How do you get hold of a protein surface made largely of loops and crowded with lysines? That is the problem at this site on a cysteine desulfurase from Lactobacillaceae. Its charged and polar groups are comfortable in water, so a binder has to compensate them for any water it displaces.

Here is the target: MAYGQKAKLQGDTRTFELSPEIKRYSLRDVGFVESKGGKFTLERSLDPNSPYNQGFKFKMTVTSALDGFKMVTTTANGIKEVNVFKGNNAETHIEQLNYILKDLMDHNIIVEE

And here is our starting minibinder, 72 residues long: SNFVDFEGMDPDEFRQSAERAIADTKAEIRRGLSPQERADYRHFVDRLIAKAARDPFHADMARALRRVRRRL

This is the structural model for those sequences.
């Protein structure tokens, strides 16, 4: 998955763009953590009652210059990409994913195309 | 394949991802891996090794990944 101006999660019909209004303080407010290389990473569980290391998660990374991003939904250990729109718990995963995406949009980090 | 790939990672990002994978794999071995989890980690670590081995800049990382691989 390469950094870009647009991103679409596996199985989603929506395309998101990095907001031109993006600010470092907004990334921190939402819960992004800055790495030693200056990139910002957010990881959020999509299973609200599961132990941290189980279920599915959402991950988003933004470049240090705030000019590119990527996002993915994965297994809890992060090694497999998953389609959260299908499967036995899709309704719960979609609800949690939509809360996360709304929070990102409300903080001017992404916009829906 | 539904495994997360490393395309588009710069050298520092790849090293950070590999370091995290080493730490996470060690922690999961201590916690106990199911047979399916162990197979998934083997595949993922093998892909990291293959990418690291292509670039001499990552030789130290390739060695560290191989050490972890032997525990899987």
């Amino acid at each position: 998955m390469a950094y870009g101006q647009k991103a679409k999660l596996q199985g989603d019909t929506r395309t998101f763009e990095l907001s031109p209004e993006i600010k470092r303080y907004s990334l921190r407010d939402v819960g992004f953590v800055e790495s030693k290389g200056g990139k910002f990473t957010l990881e959020r569980s999509l299973d609200p009652n599961s132990p941290y290391n189980q279920g599915f998660k959402f991950k988003m990374t933004v470049t240090s210059a705030l000019d590119g991003f990527k996002m993915v939904t994965t297994t809890a250990n992060g090694i497999k990409e998953v389609n959260v729109f299908k499967g036995n718990n899709a309704e719960t995963h979609i609800e949690q994913l939509n809360y996360i995406l709304k929070d990102l949009m409300d903080h001017n980090i992404i916009v829906e195309e | 394949s539904n495994f997360v790939d490393f395309e588009g990672m710069d050298p520092d990002e790849f090293r950070q991802s590999a370091e995290r994978a080493i730490a996470d794999t060690k922690a999961e071995i201590r916690r106990g891996l199911s047979p399916q989890e162990r197979a998934d980690y083997r595949h993922f670590v093998d892909r990291l090794i293959a990418k690291a081995a292509r670039d001499p800049f990552h030789a130290d990382m390739a060695r560290a990944l191989r050490r972890v691989r032997r525990r899987l």

Nothing here was measured in an experiment: the structures and the effects on binding are all computed predictions. Each step makes one mutation in the baseline, the best design so far. Residues belong to the binder unless I assign them to the target.

## Step 1: Y41F

Y41F is expected to give a weaker binder, so we keep tyrosine. On helix 2, either ring rests against target N77 and I79. The hydroxyl seems to matter, though these contacts don't tell us why.

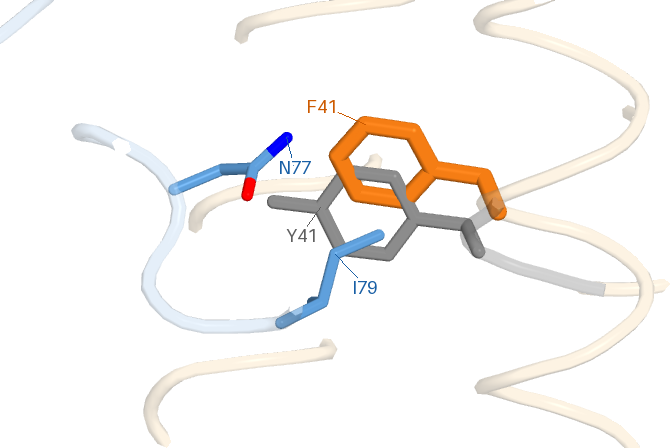
Y41F beside target N77 and I79, with the old side chain gray, the new one orange and target residues blue. These views use one predicted model apiece and draw its polar contacts as dashes; the text counts only contacts that most of the models share.

## Step 2: F3V

With F3V, we expect a much weaker binder. F3, in the N-terminal loop, lies against target K80, whereas the valine variant cannot be placed reliably. Perhaps valine is too short to cover the lysine's hydrocarbon stem. F3 stays.

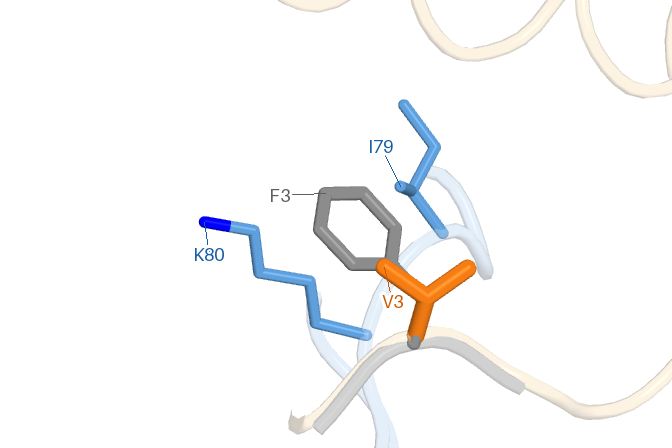
F3V with target I79 and K80.

## Step 3: E7F

E7F leaves predicted binding about the same. This loop glutamate only grazes target M1. Phenylalanine brings a backbone hydrogen bond to target K70, and R20 gains contact with target I79, but with no net benefit the baseline stands.

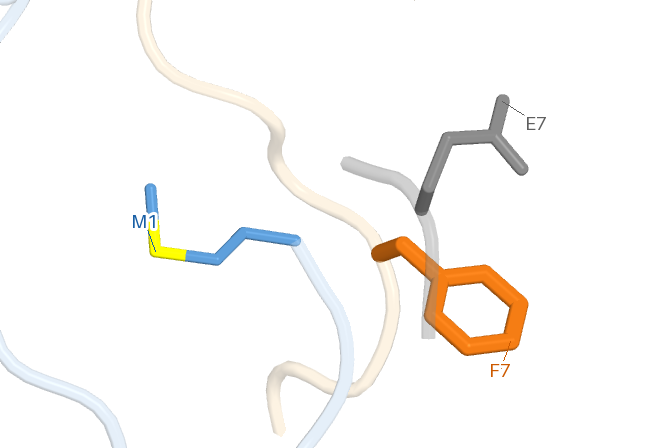
E7F near target M1.

## Step 4: E13H

The E13H variant is expected to be a weaker binder, and we set it aside. From helix 1, E13 hydrogen-bonds to target Y3 and forms a salt bridge with target K70. With histidine, the binder's placement is uncertain; losing the negative charge is a plausible cause.

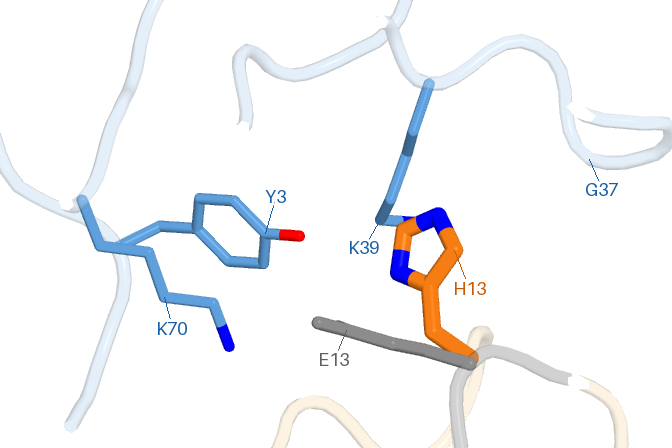
E13H laid onto the earlier design's pose, with target Y3, G37, K39 and K70.

## Step 5: G8D

G8D is expected to make a much stronger binder, and it enters the baseline. The loop glycine hardly reaches target Y3. Aspartate sits against that ring, makes a backbone hydrogen bond to target K39 and forms a salt bridge with target K70. The likely lesson is that an acid here both fills space and answers a nearby positive charge.

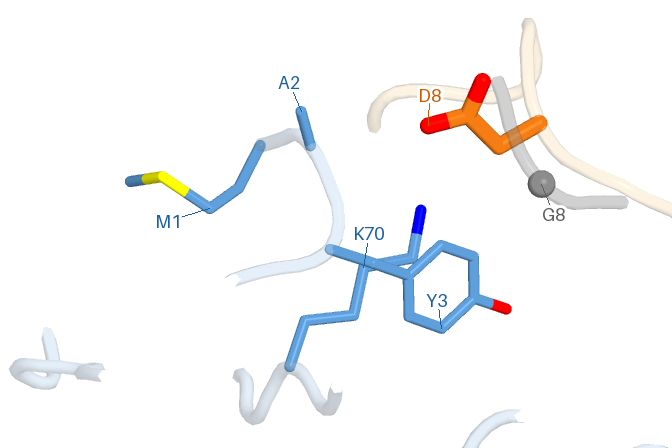
G8D, with the old binder laid onto the new pose beside target M1, A2, Y3 and K70.

## Step 6: D24H

For D24H, the prediction is essentially unchanged, so we retain aspartate. Both residues reach from helix 1 to hydrogen-bond with target N77 and touch target I79, suggesting that this job needs no negative charge.

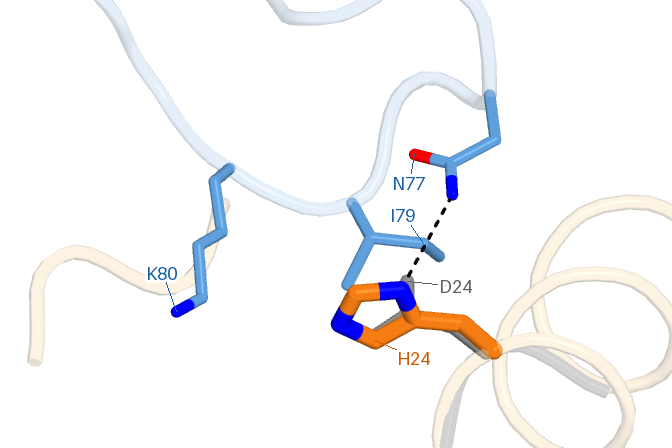
D24H with target N77, I79 and K80.

## Step 7: D5L

A weaker binder is expected from D5L, which we leave behind. In the loop, leucine gives up aspartate's hydrogen bond to the backbone of target M1. F6 gains contacts with target M1, K59 and K70, but V4 loses target G78, and two salt bridges disappear: D8 to target K70, and E13 to its current partner, target K59. The added nonpolar contact apparently cannot cover those losses.

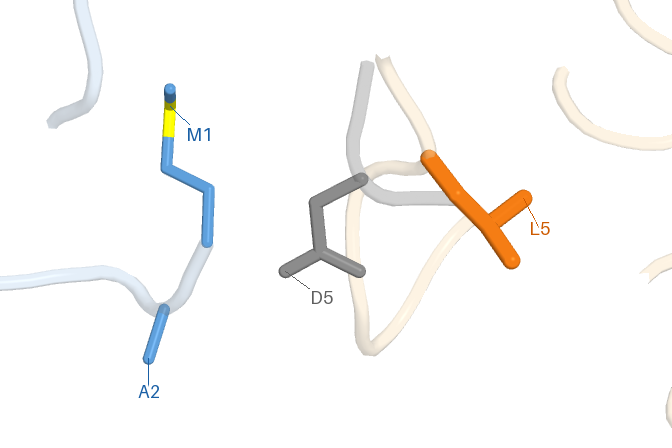
D5L beside target M1 and A2.

## Step 8: F57D

F57D is expected to bind about as well as the baseline and is not kept. Neither residue at this loop position makes lasting contact with the target, which probably explains why such different chemistry matters so little.

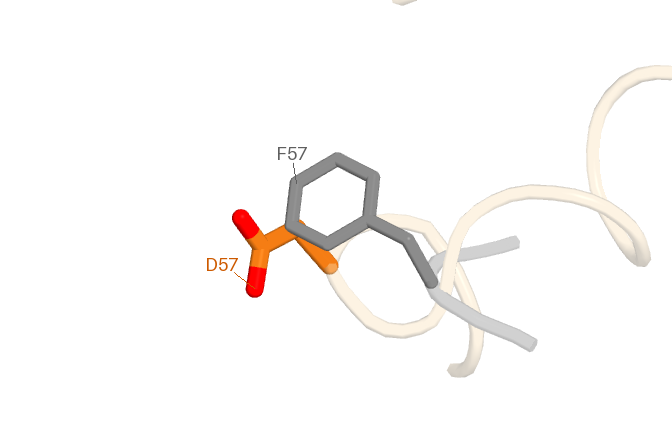
F57D, with no target residue close enough to draw.

## Step 9: D5N

D5N makes no appreciable difference to predicted binding, and D5 remains. Asparagine only brushes target M1 and K70; the hydrogen bond to target M1 goes, as does V4's contact with target G78. Leucine loses both too, so its penalty more likely reflects the broken salt bridges.

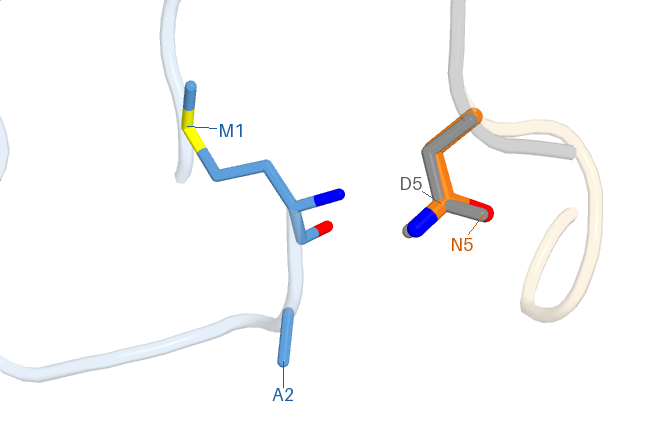
D5N beside target M1 and A2.

## Step 10: F3M

We expect F3M to be a much weaker binder, so phenylalanine stays. Methionine still lies against target K80, and E13 even gains a salt bridge with target K39. The contacts don't explain the drop, though a flexible chain may be a poor substitute for a flat, rigid ring.

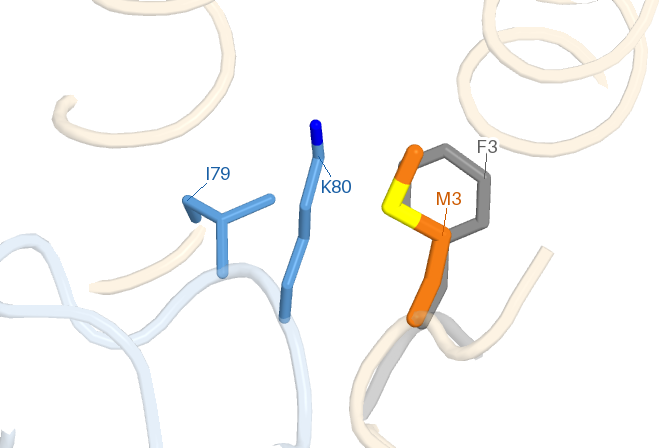
F3M with target I79 and K80.

## Step 11: Y41Q

Y41Q yields a much weaker predicted binder and is dropped. In this baseline, Y41 both leans on target K80 and hydrogen-bonds to it, while glutamine scarcely reaches it. Also lost are N2's hydrogen bond to the backbone of target E81, V4's contact with target G78 and E13's salt bridge with target K59. Together with Y41F, this suggests that ring and hydroxyl both contribute.

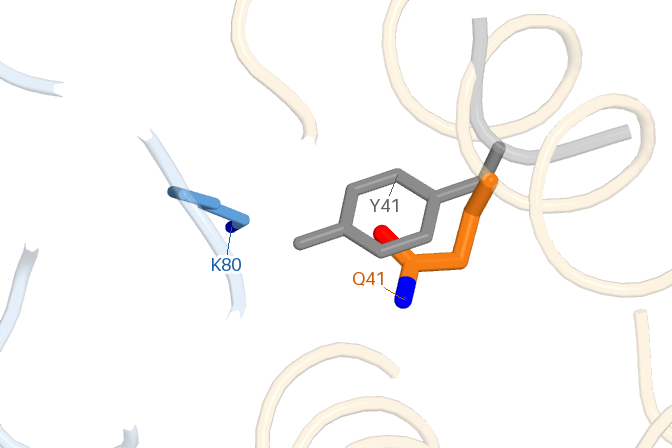
Y41Q beside target K80.

## Step 12: R20K

R20K is expected to weaken the binder, so arginine stays on helix 1. Arginine sits near the like charge of target K57; lysine just skims target N77, and the binder shifts. D8 trades target Y3 for target A2, E13 gains bonds to target Y3 and K70, N2 loses a hydrogen bond to target E81, and V4 leaves target G78. The cost may lie in that rearrangement.

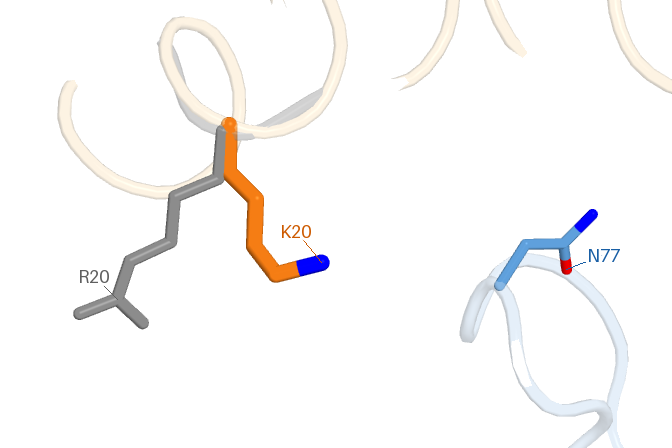
R20K near target N77, with the old binder laid onto the new pose.

## Step 13: F3Y

F3Y adds just a hydroxyl, and the expected result is a much weaker binder. The ring moves from target K80 to target I79 as the pose shifts. E13 and D40 gain salt bridges with target K39 and K80, respectively, but N2, V4 and D5 lose hydrogen bonds to the target's backbone. We keep F3, whose particular shape and nonpolar ring may hold this loop in register.

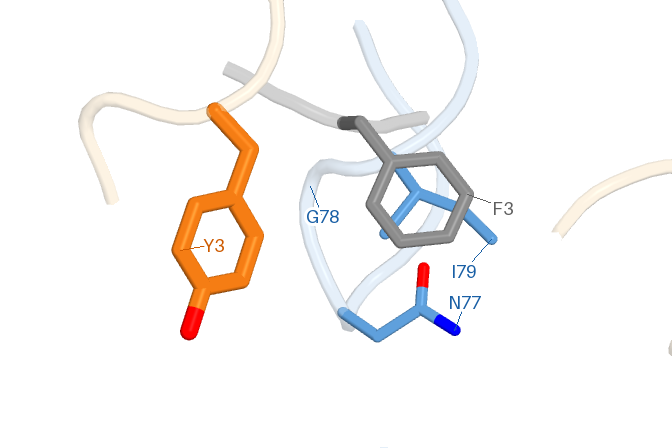
F3Y, with the old binder laid onto the new pose beside target N77, G78 and I79.

## Step 14: S17F

With S17F, we expect a stronger binder, and it joins G8D in the baseline. Serine on helix 1 makes only glancing contact with target I79, while phenylalanine settles against it. Covering that hydrophobic side chain presumably outweighs losing an N2 hydrogen bond to target E81 and V4's contact with target G78.

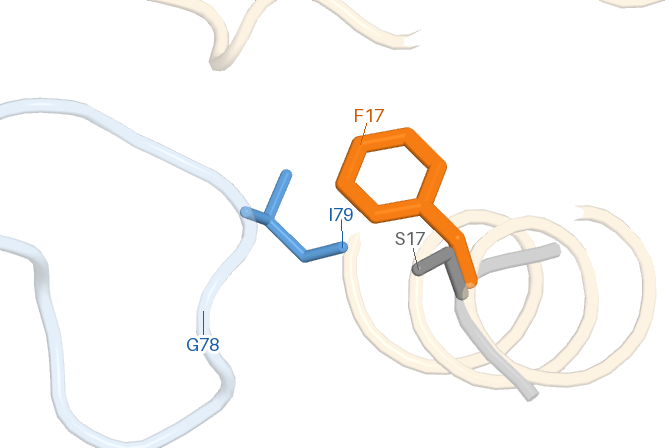
S17F beside target G78 and I79.

## Step 15: D24H

On this baseline, D24H is predicted to be a comparable binder, and we keep D24. Histidine again preserves the hydrogen bond to target N77 and the contact with target I79. R20 gains a hydrogen bond to the backbone of target N77 while Y41 loses its packing against target K80, changes that may offset each other.

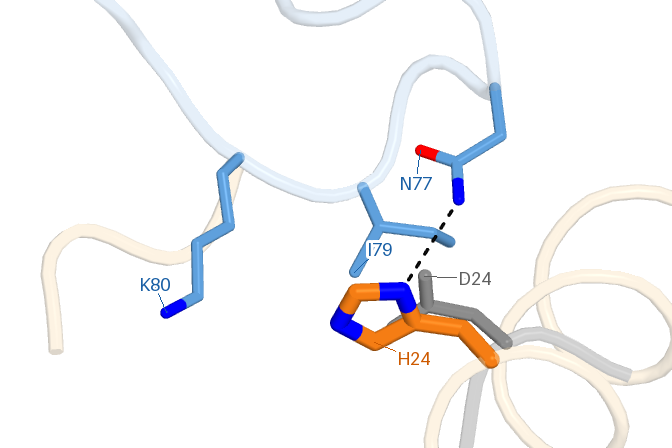
D24H with target N77, I79 and K80.

## Step 16: F17N

F17N is expected to be a weaker binder, so F17 remains. Asparagine replaces the ring's close contact with target I79 with faint ones to target K59, G78 and I79. N2 gains contact with target K80 and R20 a salt bridge with target E43, but these apparently cannot replace the hydrophobic cover.

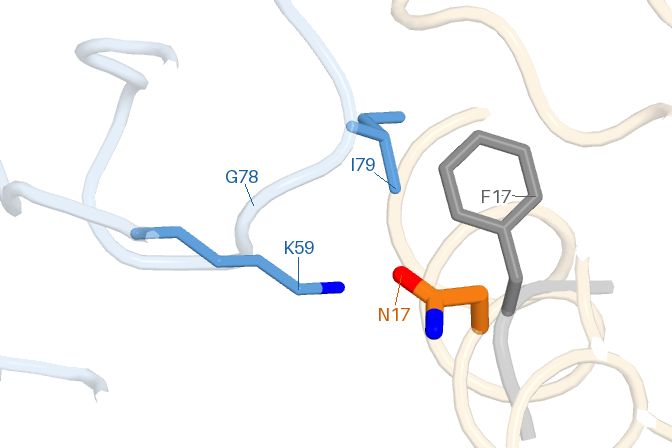
F17N with target K59, G78 and I79.

## Step 17: V4K

For V4K, the prediction is a much weaker binder, and we keep valine. V4 nestles against target I79 and K80, and its backbone hydrogen-bonds to that of target I79. Lysine leaves no dependable binding geometry, plausibly because a long, positive side chain suits neither the isoleucine nor the neighbouring lysine.

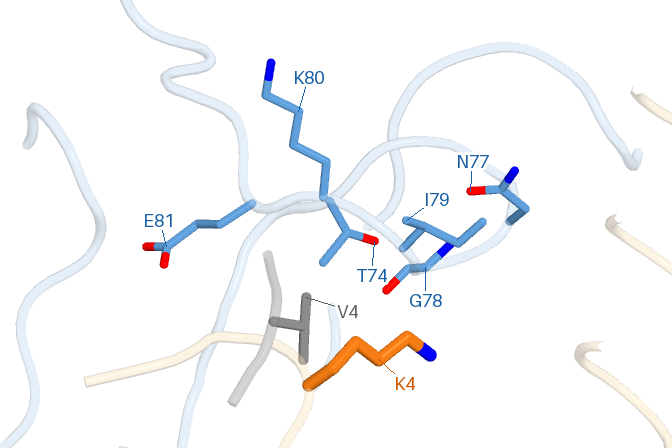
V4K among target T74, N77, G78, I79, K80 and E81.

## Step 18: R20K

With F17 present, R20K is expected to bind about equally well, and the baseline holds. Both side chains now rest against target I79, presumably through their hydrocarbon stems. Compare step 12: the same mutation can fare differently when its neighbours change.

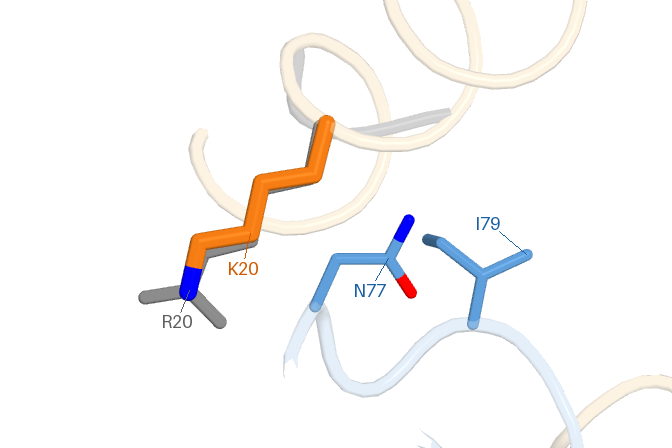
R20K beside target N77 and I79.

## What this target wants

The best design in the series is G8D/S17F, expected to be a much stronger binder than the start.

Its sequence is: SNFVDFEDMDPDEFRQFAERAIADTKAEIRRGLSPQERADYRHFVDRLIAKAARDPFHADMARALRRVRRRL

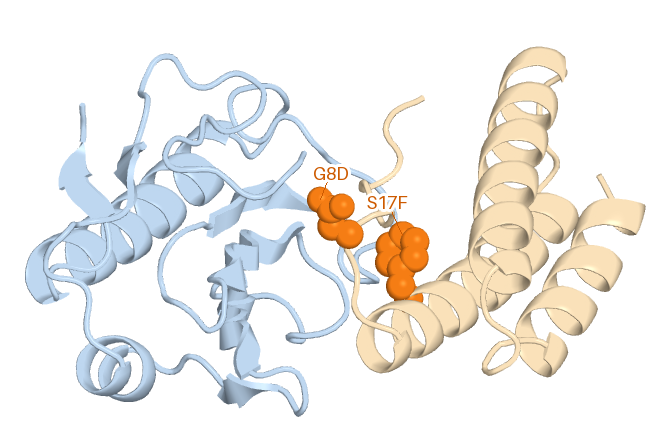
The whole final complex, with the target pale blue, the binder pale orange and the G8D/S17F side chains as orange spheres.

The predictions favor a binder that surrounds target I79 and K80. In the N-terminal loop, that means phenylalanine at 3, a compact nonpolar valine at 4, and backbone hydrogen bonds from N2 and V4 to target E81 and I79. From the helices, it means a large hydrophobic side chain at 17 against target I79, supported by F44, and tyrosine at 41, offering target K80 both a ring and a hydroxyl.

They also favor acids at 8 and 13, paired with target K70 and K59. There is some freedom elsewhere: position 5 accepts asparagine, 24 accepts histidine, and the swaps at 7 and 57 matter little. Arginine is the safer choice at 20, where tolerance for lysine depends on context.

To preserve predicted binding, avoid even conservative replacements of F3 or Y41, lysine at 4, leucine at 5, histidine at 13, and small polar residues at 17.